Q: The target is a bacterial MerR family transcriptional regulator, with this sequence: MTQRRLSKAVGIGTASRLTDVEVHTLRYWEDEFGGLLDPIRTEGGQRRYRPEDIDLIERIKGLLRDEMLTIPGARRRLVEEAQAA

The starting design is an 83-residue minibinder: SNMSEEEVKKGLEALAKELKELKESAKKYSKEELKKKMREIADAIAPLQYQAAKLPKKARAKLDKKADELRFELFKFNKEIEQ

Folding the sequences together gives this model.
């Protein structure tokens, strides 16, 4: 079953609205979670978030907000989850 | 607009004070209400760390350490309320 999320990438403003994460926080997370959260860049330098990037942003929220992990702890958890997939 | 090192530090200290006060009044709240208030505190840390990232490396390192200490206090309290 093909998921429609594979068909679209969105800009940072739309990603912010979809996830309820401020634009500045998304930029900060890109820096801190580099190698994991790596949105596409247009030729003009604008960020484009695929559906899997949106899912990852939601996962980062859960780790930092619901589980209260530190940034290094959240990064480690995400690496472990990626390796187990 | 950019914040100074001292402004970011005071912001983190204010959030730490909010957490202390929440812990002192924890019996007033359900577990869900405590979690919601803790999420609000945690959400406020990220914008401060974004501002810290614009500062020189030494200042950023000190502020990130302070931010991580606050997140660890949130983690410990979260563990306590899950008991």
């Amino acid at each position: 079953m093909t998921q429609r999320r594979l068909s679209k990438a969105v800009g940072i403003g739309t990603a912010s609205r979809l996830t309820d994460v401020e634009v500045h926080t998304l930029r900060y997370w890109e820096d801190e979670f580099g190698g994991l959260l790596d949105p596409i860049r247009t030729e003009g330098g604008q960020r484009r978030y695929r559906p899997e990037d949106i899912d990852l942003i939601e996962r980062i929220k859960g780790l930092l907000r619901d589980e209260m992990l530190t940034i290094p702890g959240a990064r480690r958890r995400l690496v472990e989850e990626a390796q187990a997939a | 607009s950019n914040m100074s090192e001292e402004e970011v530090k005071k912001g983190l200290e204010a959030l730490a004070k909010e957490l202390k006060e929440l812990k002192e009044s924890a019996k007033k709240y359900s577990k869900e209400e405590l979690k919601k208030k803790m999420r609000e505190i945690a959400d406020a840390i990220a914008p401060l760390q974004y501002q810290a990232a614009k500062l020189p490396k030494k200042a950023r390192a000190k502020l990130d350490k302070k931010a991580d200490e606050l997140r660890f206090e949130l983690f410990k309290f979260n563990k306590e309320i899950e008991q």

A: Every structure and every change in binding described here is computed, not measured.

Q: Is predicted binding lost with Gln49Glu?

A: No, it's preserved. In the binder's second helix, Gln49 lies against target Tyr28 and hydrogen-bonds to it. Glutamate, similar in shape, keeps the packing without the bond. Binder Ala53 also meets Tyr28, while binder Arg71 leaves target Ile71. The hydrogen bond seems dispensable, but with no gain, the starting sequence remains the working design.

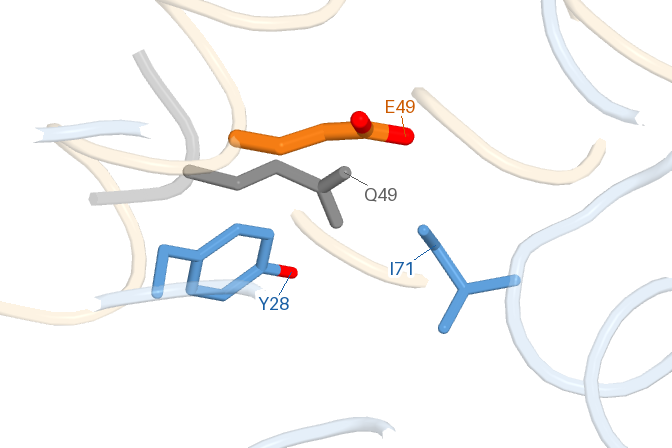
Gln49Glu near target Tyr28 and Ile71, with the old side chain gray, the new one orange and target residues blue. Only one of the repeated predictions is pictured each time, with dashes for its possible hydrogen bonds; some don't hold up in repeat predictions, and the text doesn't count them.

Q: Does Asp43Thr weaken predicted binding?

A: No, it strengthens it greatly. Asp43, in the second helix, forms a salt bridge with target Arg65. Threonine gives that up but still rests against the arginine. Meanwhile, binder Lys35 gains a hydrogen bond to the backbone of target Asp66, and binder Ala46 reaches target Tyr28. An exposed salt bridge can be worth little, and a neutral side chain may let the helix settle better. This candidate becomes the working design.

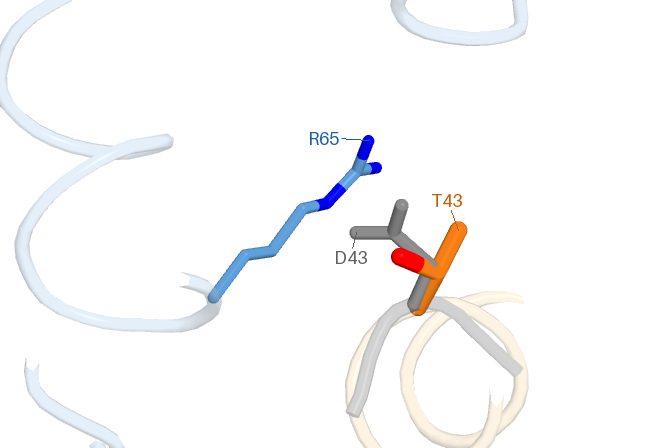
Asp43Thr beside target Arg65.

Q: Does Ala42Met confer improved recognition of the target in the model?

A: No, predicted recognition worsens sharply. Ala42, in the second helix, only grazes target Leu64, Arg65 and Met68. That might look like a gap to fill, but with methionine no reliable complex emerges. There is probably too little room for a long side chain, so alanine stays.

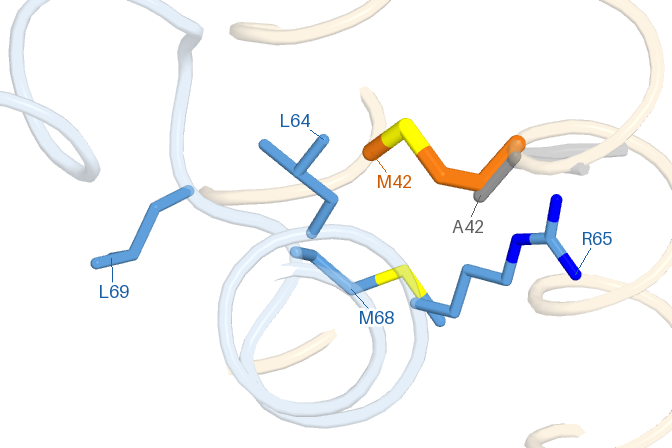
Ala42Met among target Leu64, Arg65, Met68 and Leu69.

Q: Tell me whether Arg71Lys leaves predicted binding better or worse than in the working design.

A: Much worse. Arg71, in the binder's third helix, lies across target Thr70 and Ile71, and the lysine candidate cannot be placed with confidence. Both residues are positive, so charge alone is evidently not enough. Arginine's longer reach and flat guanidinium group may be what suits this surface.

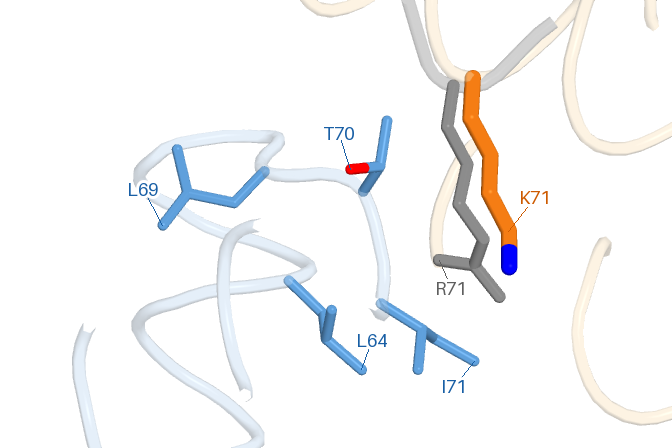
Arg71Lys near target Leu69, Thr70 and Ile71.

Q: Is the Arg71Glu candidate predicted to retain less affinity than the working design?

A: Yes, far less. Glutamate shortens the side chain that covers target Thr70 and Ile71 and reverses its charge, and the binder's placement is again uncertain. Since lysine fares badly too, losing arginine's shape is the simpler inference. Arg71 is kept.

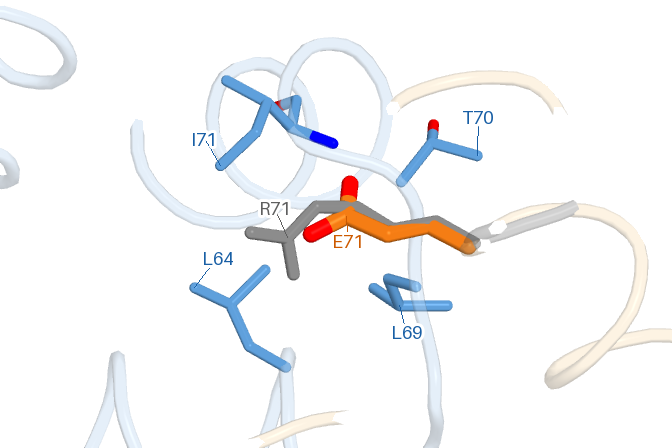
Arg71Glu, laid onto the earlier design's pose, near target Leu69, Thr70 and Ile71.

Q: Tell me whether the Tyr50Glu candidate gains or loses predicted affinity.

A: It loses affinity. Tyr50, in the second helix, sits against the rings of target His24 and Tyr28. Glutamate touches both and adds hydrogen bonds to target Thr25 and its backbone, while binder Asp68 meets target Thr70. However, binder Ala46 parts from Thr25 and Tyr28, and binder Lys35 loses its bond to target Asp66. The new polar contacts apparently cannot replace a broad aromatic surface, so tyrosine stays.

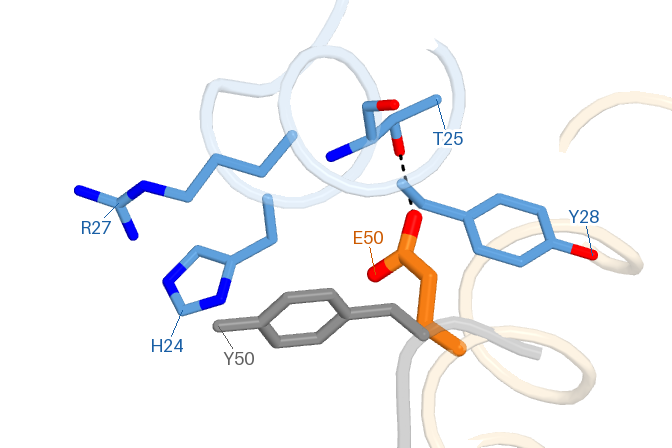
Tyr50Glu near target His24, Thr25, Arg27 and Tyr28.

Q: Is binding lost in the prediction for Phe75Leu?

A: Yes, binding declines. From the third helix, Phe75 spans Met68 and Leu69 in a target loop. Leucine is also hydrophobic but smaller, and reaches only Met68. The ring probably matters because it covers more of this greasy patch, and it is retained.

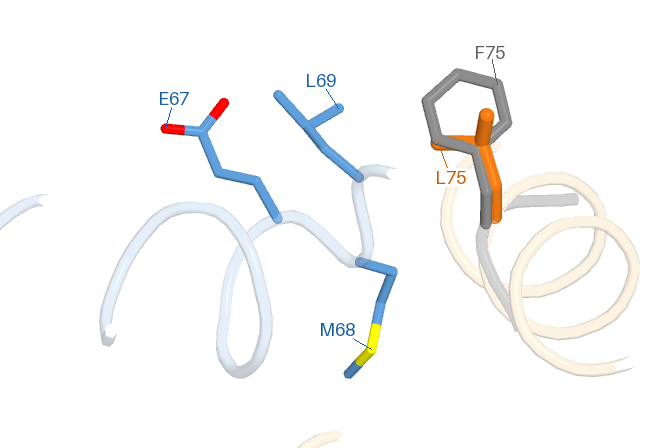
Phe75Leu beside target Glu67, Met68 and Leu69.

Q: Does Leu74Ser weaken binding in the model?

A: Yes, severely. Leu74, also in the third helix, is one of the binder residues enclosing target Met68. With serine, the prediction finds no convincing bound arrangement. A small polar group would likely leave a hole in the hydrophobic lining around the methionine. Leucine stays.

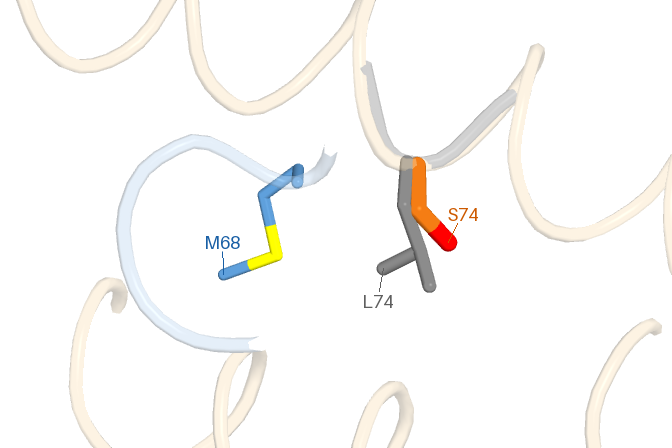
Leu74Ser, laid onto the earlier design's pose, beside target Met68.

Q: Is Pro47Asn predicted to confer improved recognition of the target?

A: No, recognition worsens greatly, and no dependable docking remains. Pro47, in the second helix, merely brushes target Glu22 and Thr25, which does not explain so large an effect. Proline often bends a helix, so it may position its neighbors for the interface. It is kept.

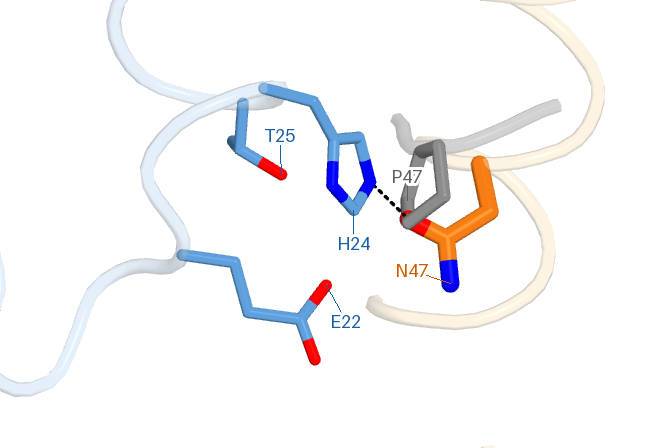
Pro47Asn near target Glu22, His24 and Thr25.

Q: Tell me whether Gln49Thr is expected to bind better or worse than the working design.

A: Far worse. Glutamine extends to target Tyr28, whereas the threonine candidate yields no trustworthy complex. Glutamate loses the hydrogen bond without a predicted cost, so shape is the likelier problem. Threonine is shorter and branches next to the backbone, which may fit poorly against the ring. Gln49 stays.

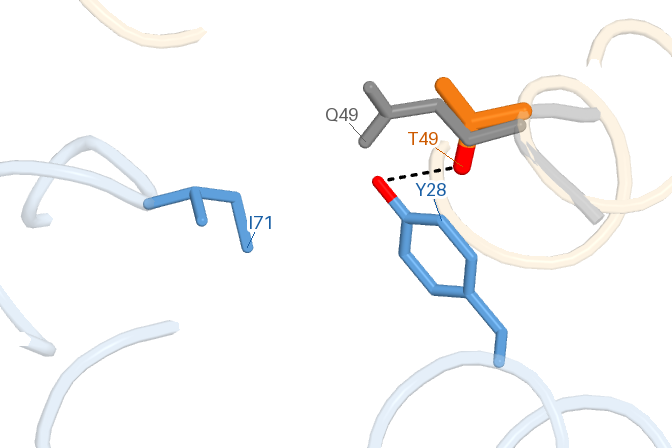
Gln49Thr near target Tyr28 and Ile71.

Q: Does the Ala46Glu candidate retain less predicted affinity than the working design?

A: No, it holds much more. Ala46, in the second helix, touches target Thr25 and Tyr28. Glutamate keeps Thr25, gives up Tyr28 and forms a salt bridge with target Arg65. Binder Ala53 now meets Tyr28 and binder Asp68 meets target Thr70, though binder Arg71 leaves target Ile71. Arg65 regains an acidic partner, apparently better placed than Asp43. The working design now carries Asp43Thr/Ala46Glu.

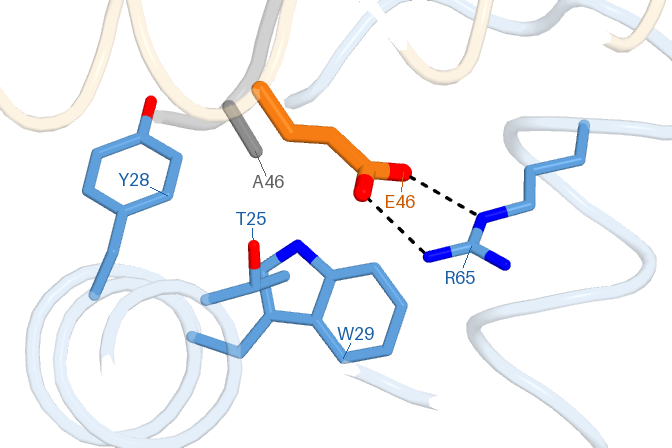
Ala46Glu among target Thr25, Tyr28, Trp29 and Arg65.

Q: Tell me whether Asn2Pro gains or loses affinity in the prediction.

A: Neither; affinity is about unchanged. Position 2 lies in the loop at the binder's N-terminus, and neither residue makes lasting contact with the target. Stiffening this end seems to offer nothing, so the mutation is not adopted.

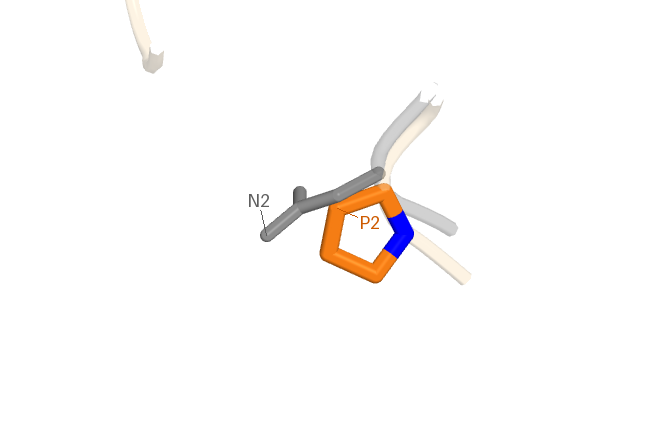
Asn2Pro, with no target residue close enough to be drawn.

Q: Is computed binding lost with Glu18Ala?

A: No, it's preserved. Glu18 sits in the binder's first helix, and neither it nor alanine engages the target. Alanine suits helices, and this charge appears to matter little to the interface. The working design is unchanged.

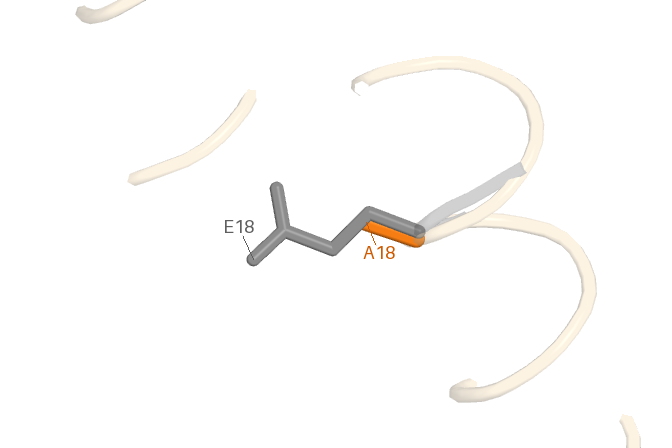
Glu18Ala, with no target residue in view.

Q: Does Glu46Asp weaken predicted binding?

A: Yes, it does. Aspartate keeps both the contact with target Thr25 and the salt bridge to target Arg65, so the contacts alone do not explain the decline. Being one carbon shorter, it may reach the arginine less comfortably, and it is generally less favorable in a helix. Glutamate stays.

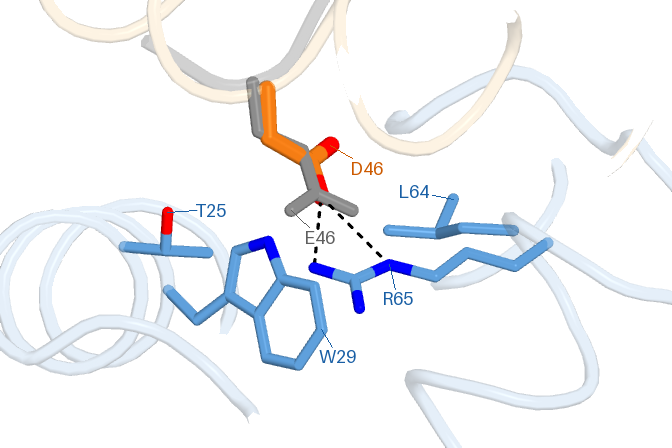
Glu46Asp among target Thr25, Trp29, Leu64 and Arg65.

Q: Does Gln49Ile confer improved recognition, according to the prediction?

A: No, recognition becomes much worse. In the current working design, Gln49 leans on target Tyr28 without the earlier hydrogen bond. Isoleucine touches the ring too, but binder Ala53 loses its contact with it. Like threonine, isoleucine branches beside the backbone, which suggests that this spot needs the slender stem shared by glutamine and glutamate. Glutamine is kept.

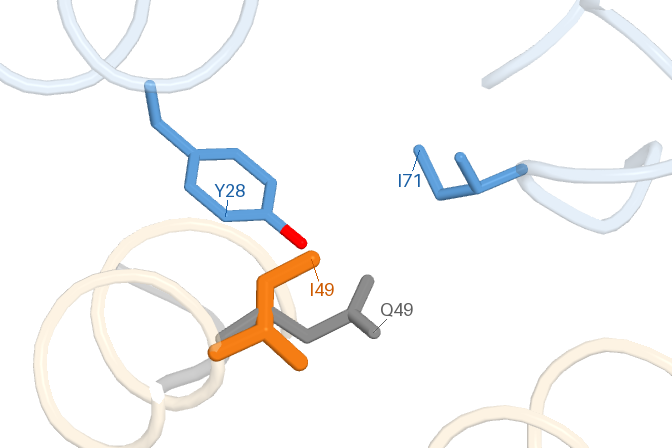
Gln49Ile near target Tyr28 and Ile71.

Q: Tell me whether Lys54Met leaves modelled binding better or worse than in the working design.

A: Neither; binding looks about equal. Although position 54 is in the second helix, neither side chain holds a consistent contact with the target. The added hydrophobic surface seems to find no partner, and lysine stays.

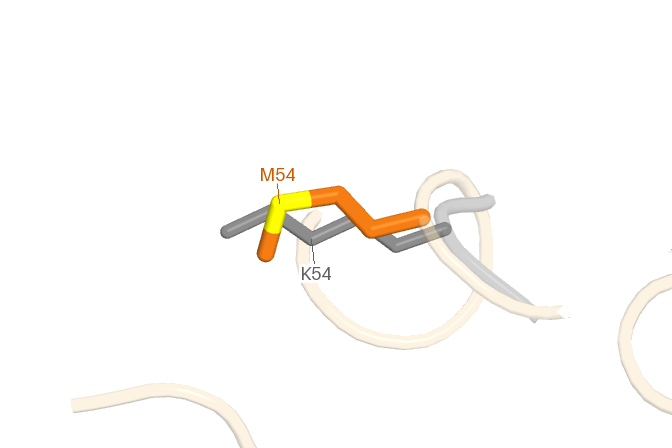
Lys54Met, with no target residue near enough to show.

Q: Is the Arg39His candidate expected to retain less affinity than the working design?

A: No, it retains about the same. Arg39, in the second helix, runs alongside target Arg65 and forms a salt bridge with target Asp66. Histidine still touches Arg65 and hydrogen-bonds to Asp66, while binder Ala42 draws against Arg65. A hydrogen-bond donor may be enough here, but without an improvement, arginine remains.

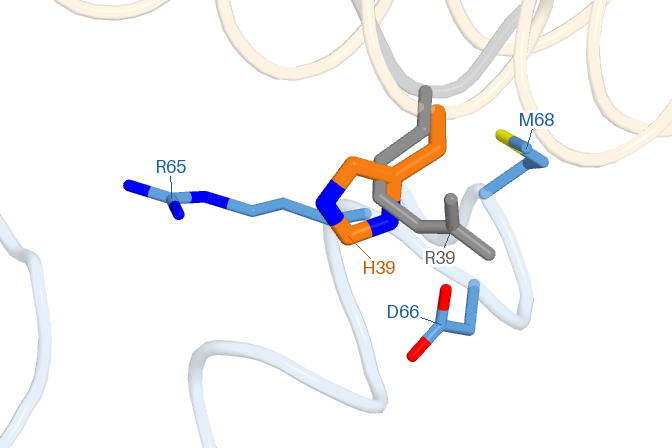
Arg39His near target Arg65, Asp66 and Met68.

Q: Tell me whether the Arg60His candidate gains or loses predicted affinity.

A: Neither; affinity is essentially unchanged. Arg60, in the third helix, forms a salt bridge with target Glu32, whereas histidine makes no persistent contact. The pair probably contributes little, as is common for charges exposed to water. The mutation is not carried forward.

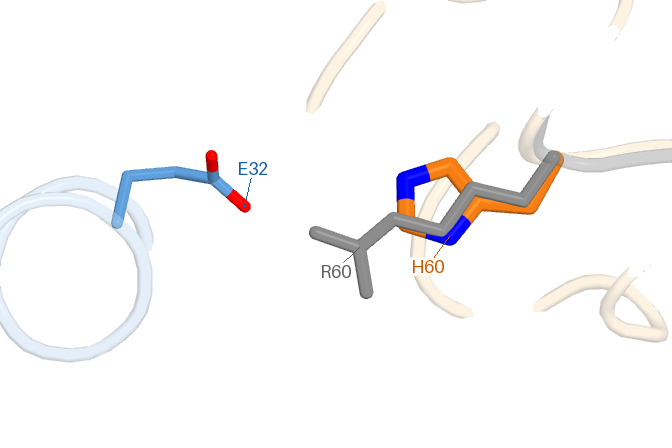
Arg60His near target Glu32.

Q: Which design is best overall?

A: The one with Asp43Thr/Ala46Glu. It is predicted to bind far better than the start, with a confidently modelled interface. Its sequence is: SNMSEEEVKKGLEALAKELKELKESAKKYSKEELKKKMREIATAIEPLQYQAAKLPKKARAKLDKKADELRFELFKFNKEIEQ

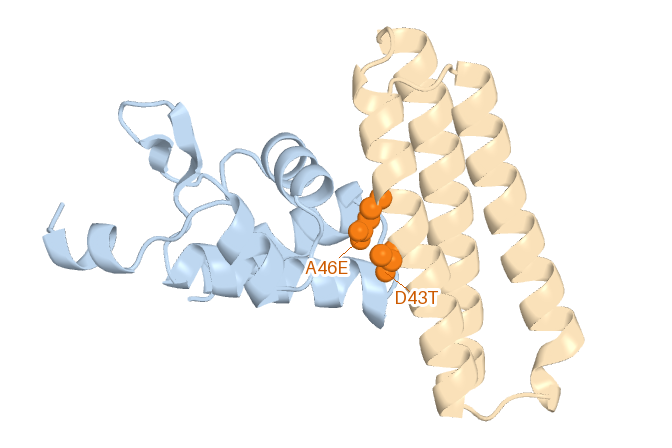
The whole final complex, with the target pale blue, the binder pale orange and the side chains that differ from the start as orange spheres.

Q: What does this target want from a binder?

A: The predictions favor a hydrophobic surround for target Met68 and Leu69, with Leu74 and the full ring of Phe75. Binder Met38 and Asn78 also flank Met68, though neither is varied here. Nearby, they favor binder Arg71 against target Thr70.

At target Arg65, they favor a well-placed acid: glutamate at binder position 46, with neutral threonine at 43, which hydrogen-bonds to the arginine in the final model. Around target His24 and Tyr28, they favor aromatic Tyr50, glutamine or glutamate at binder position 49, and keeping Pro47.

On the binder, they argue against bulk at 42, aspartate at 43 or 46, branching beside the backbone at 49, lysine or glutamate at 71, and smaller side chains at 50, 74 or 75. The salt bridges from binder Arg39 and Arg60 look replaceable, and the mutations at 2, 18 and 54 make little difference to predicted binding.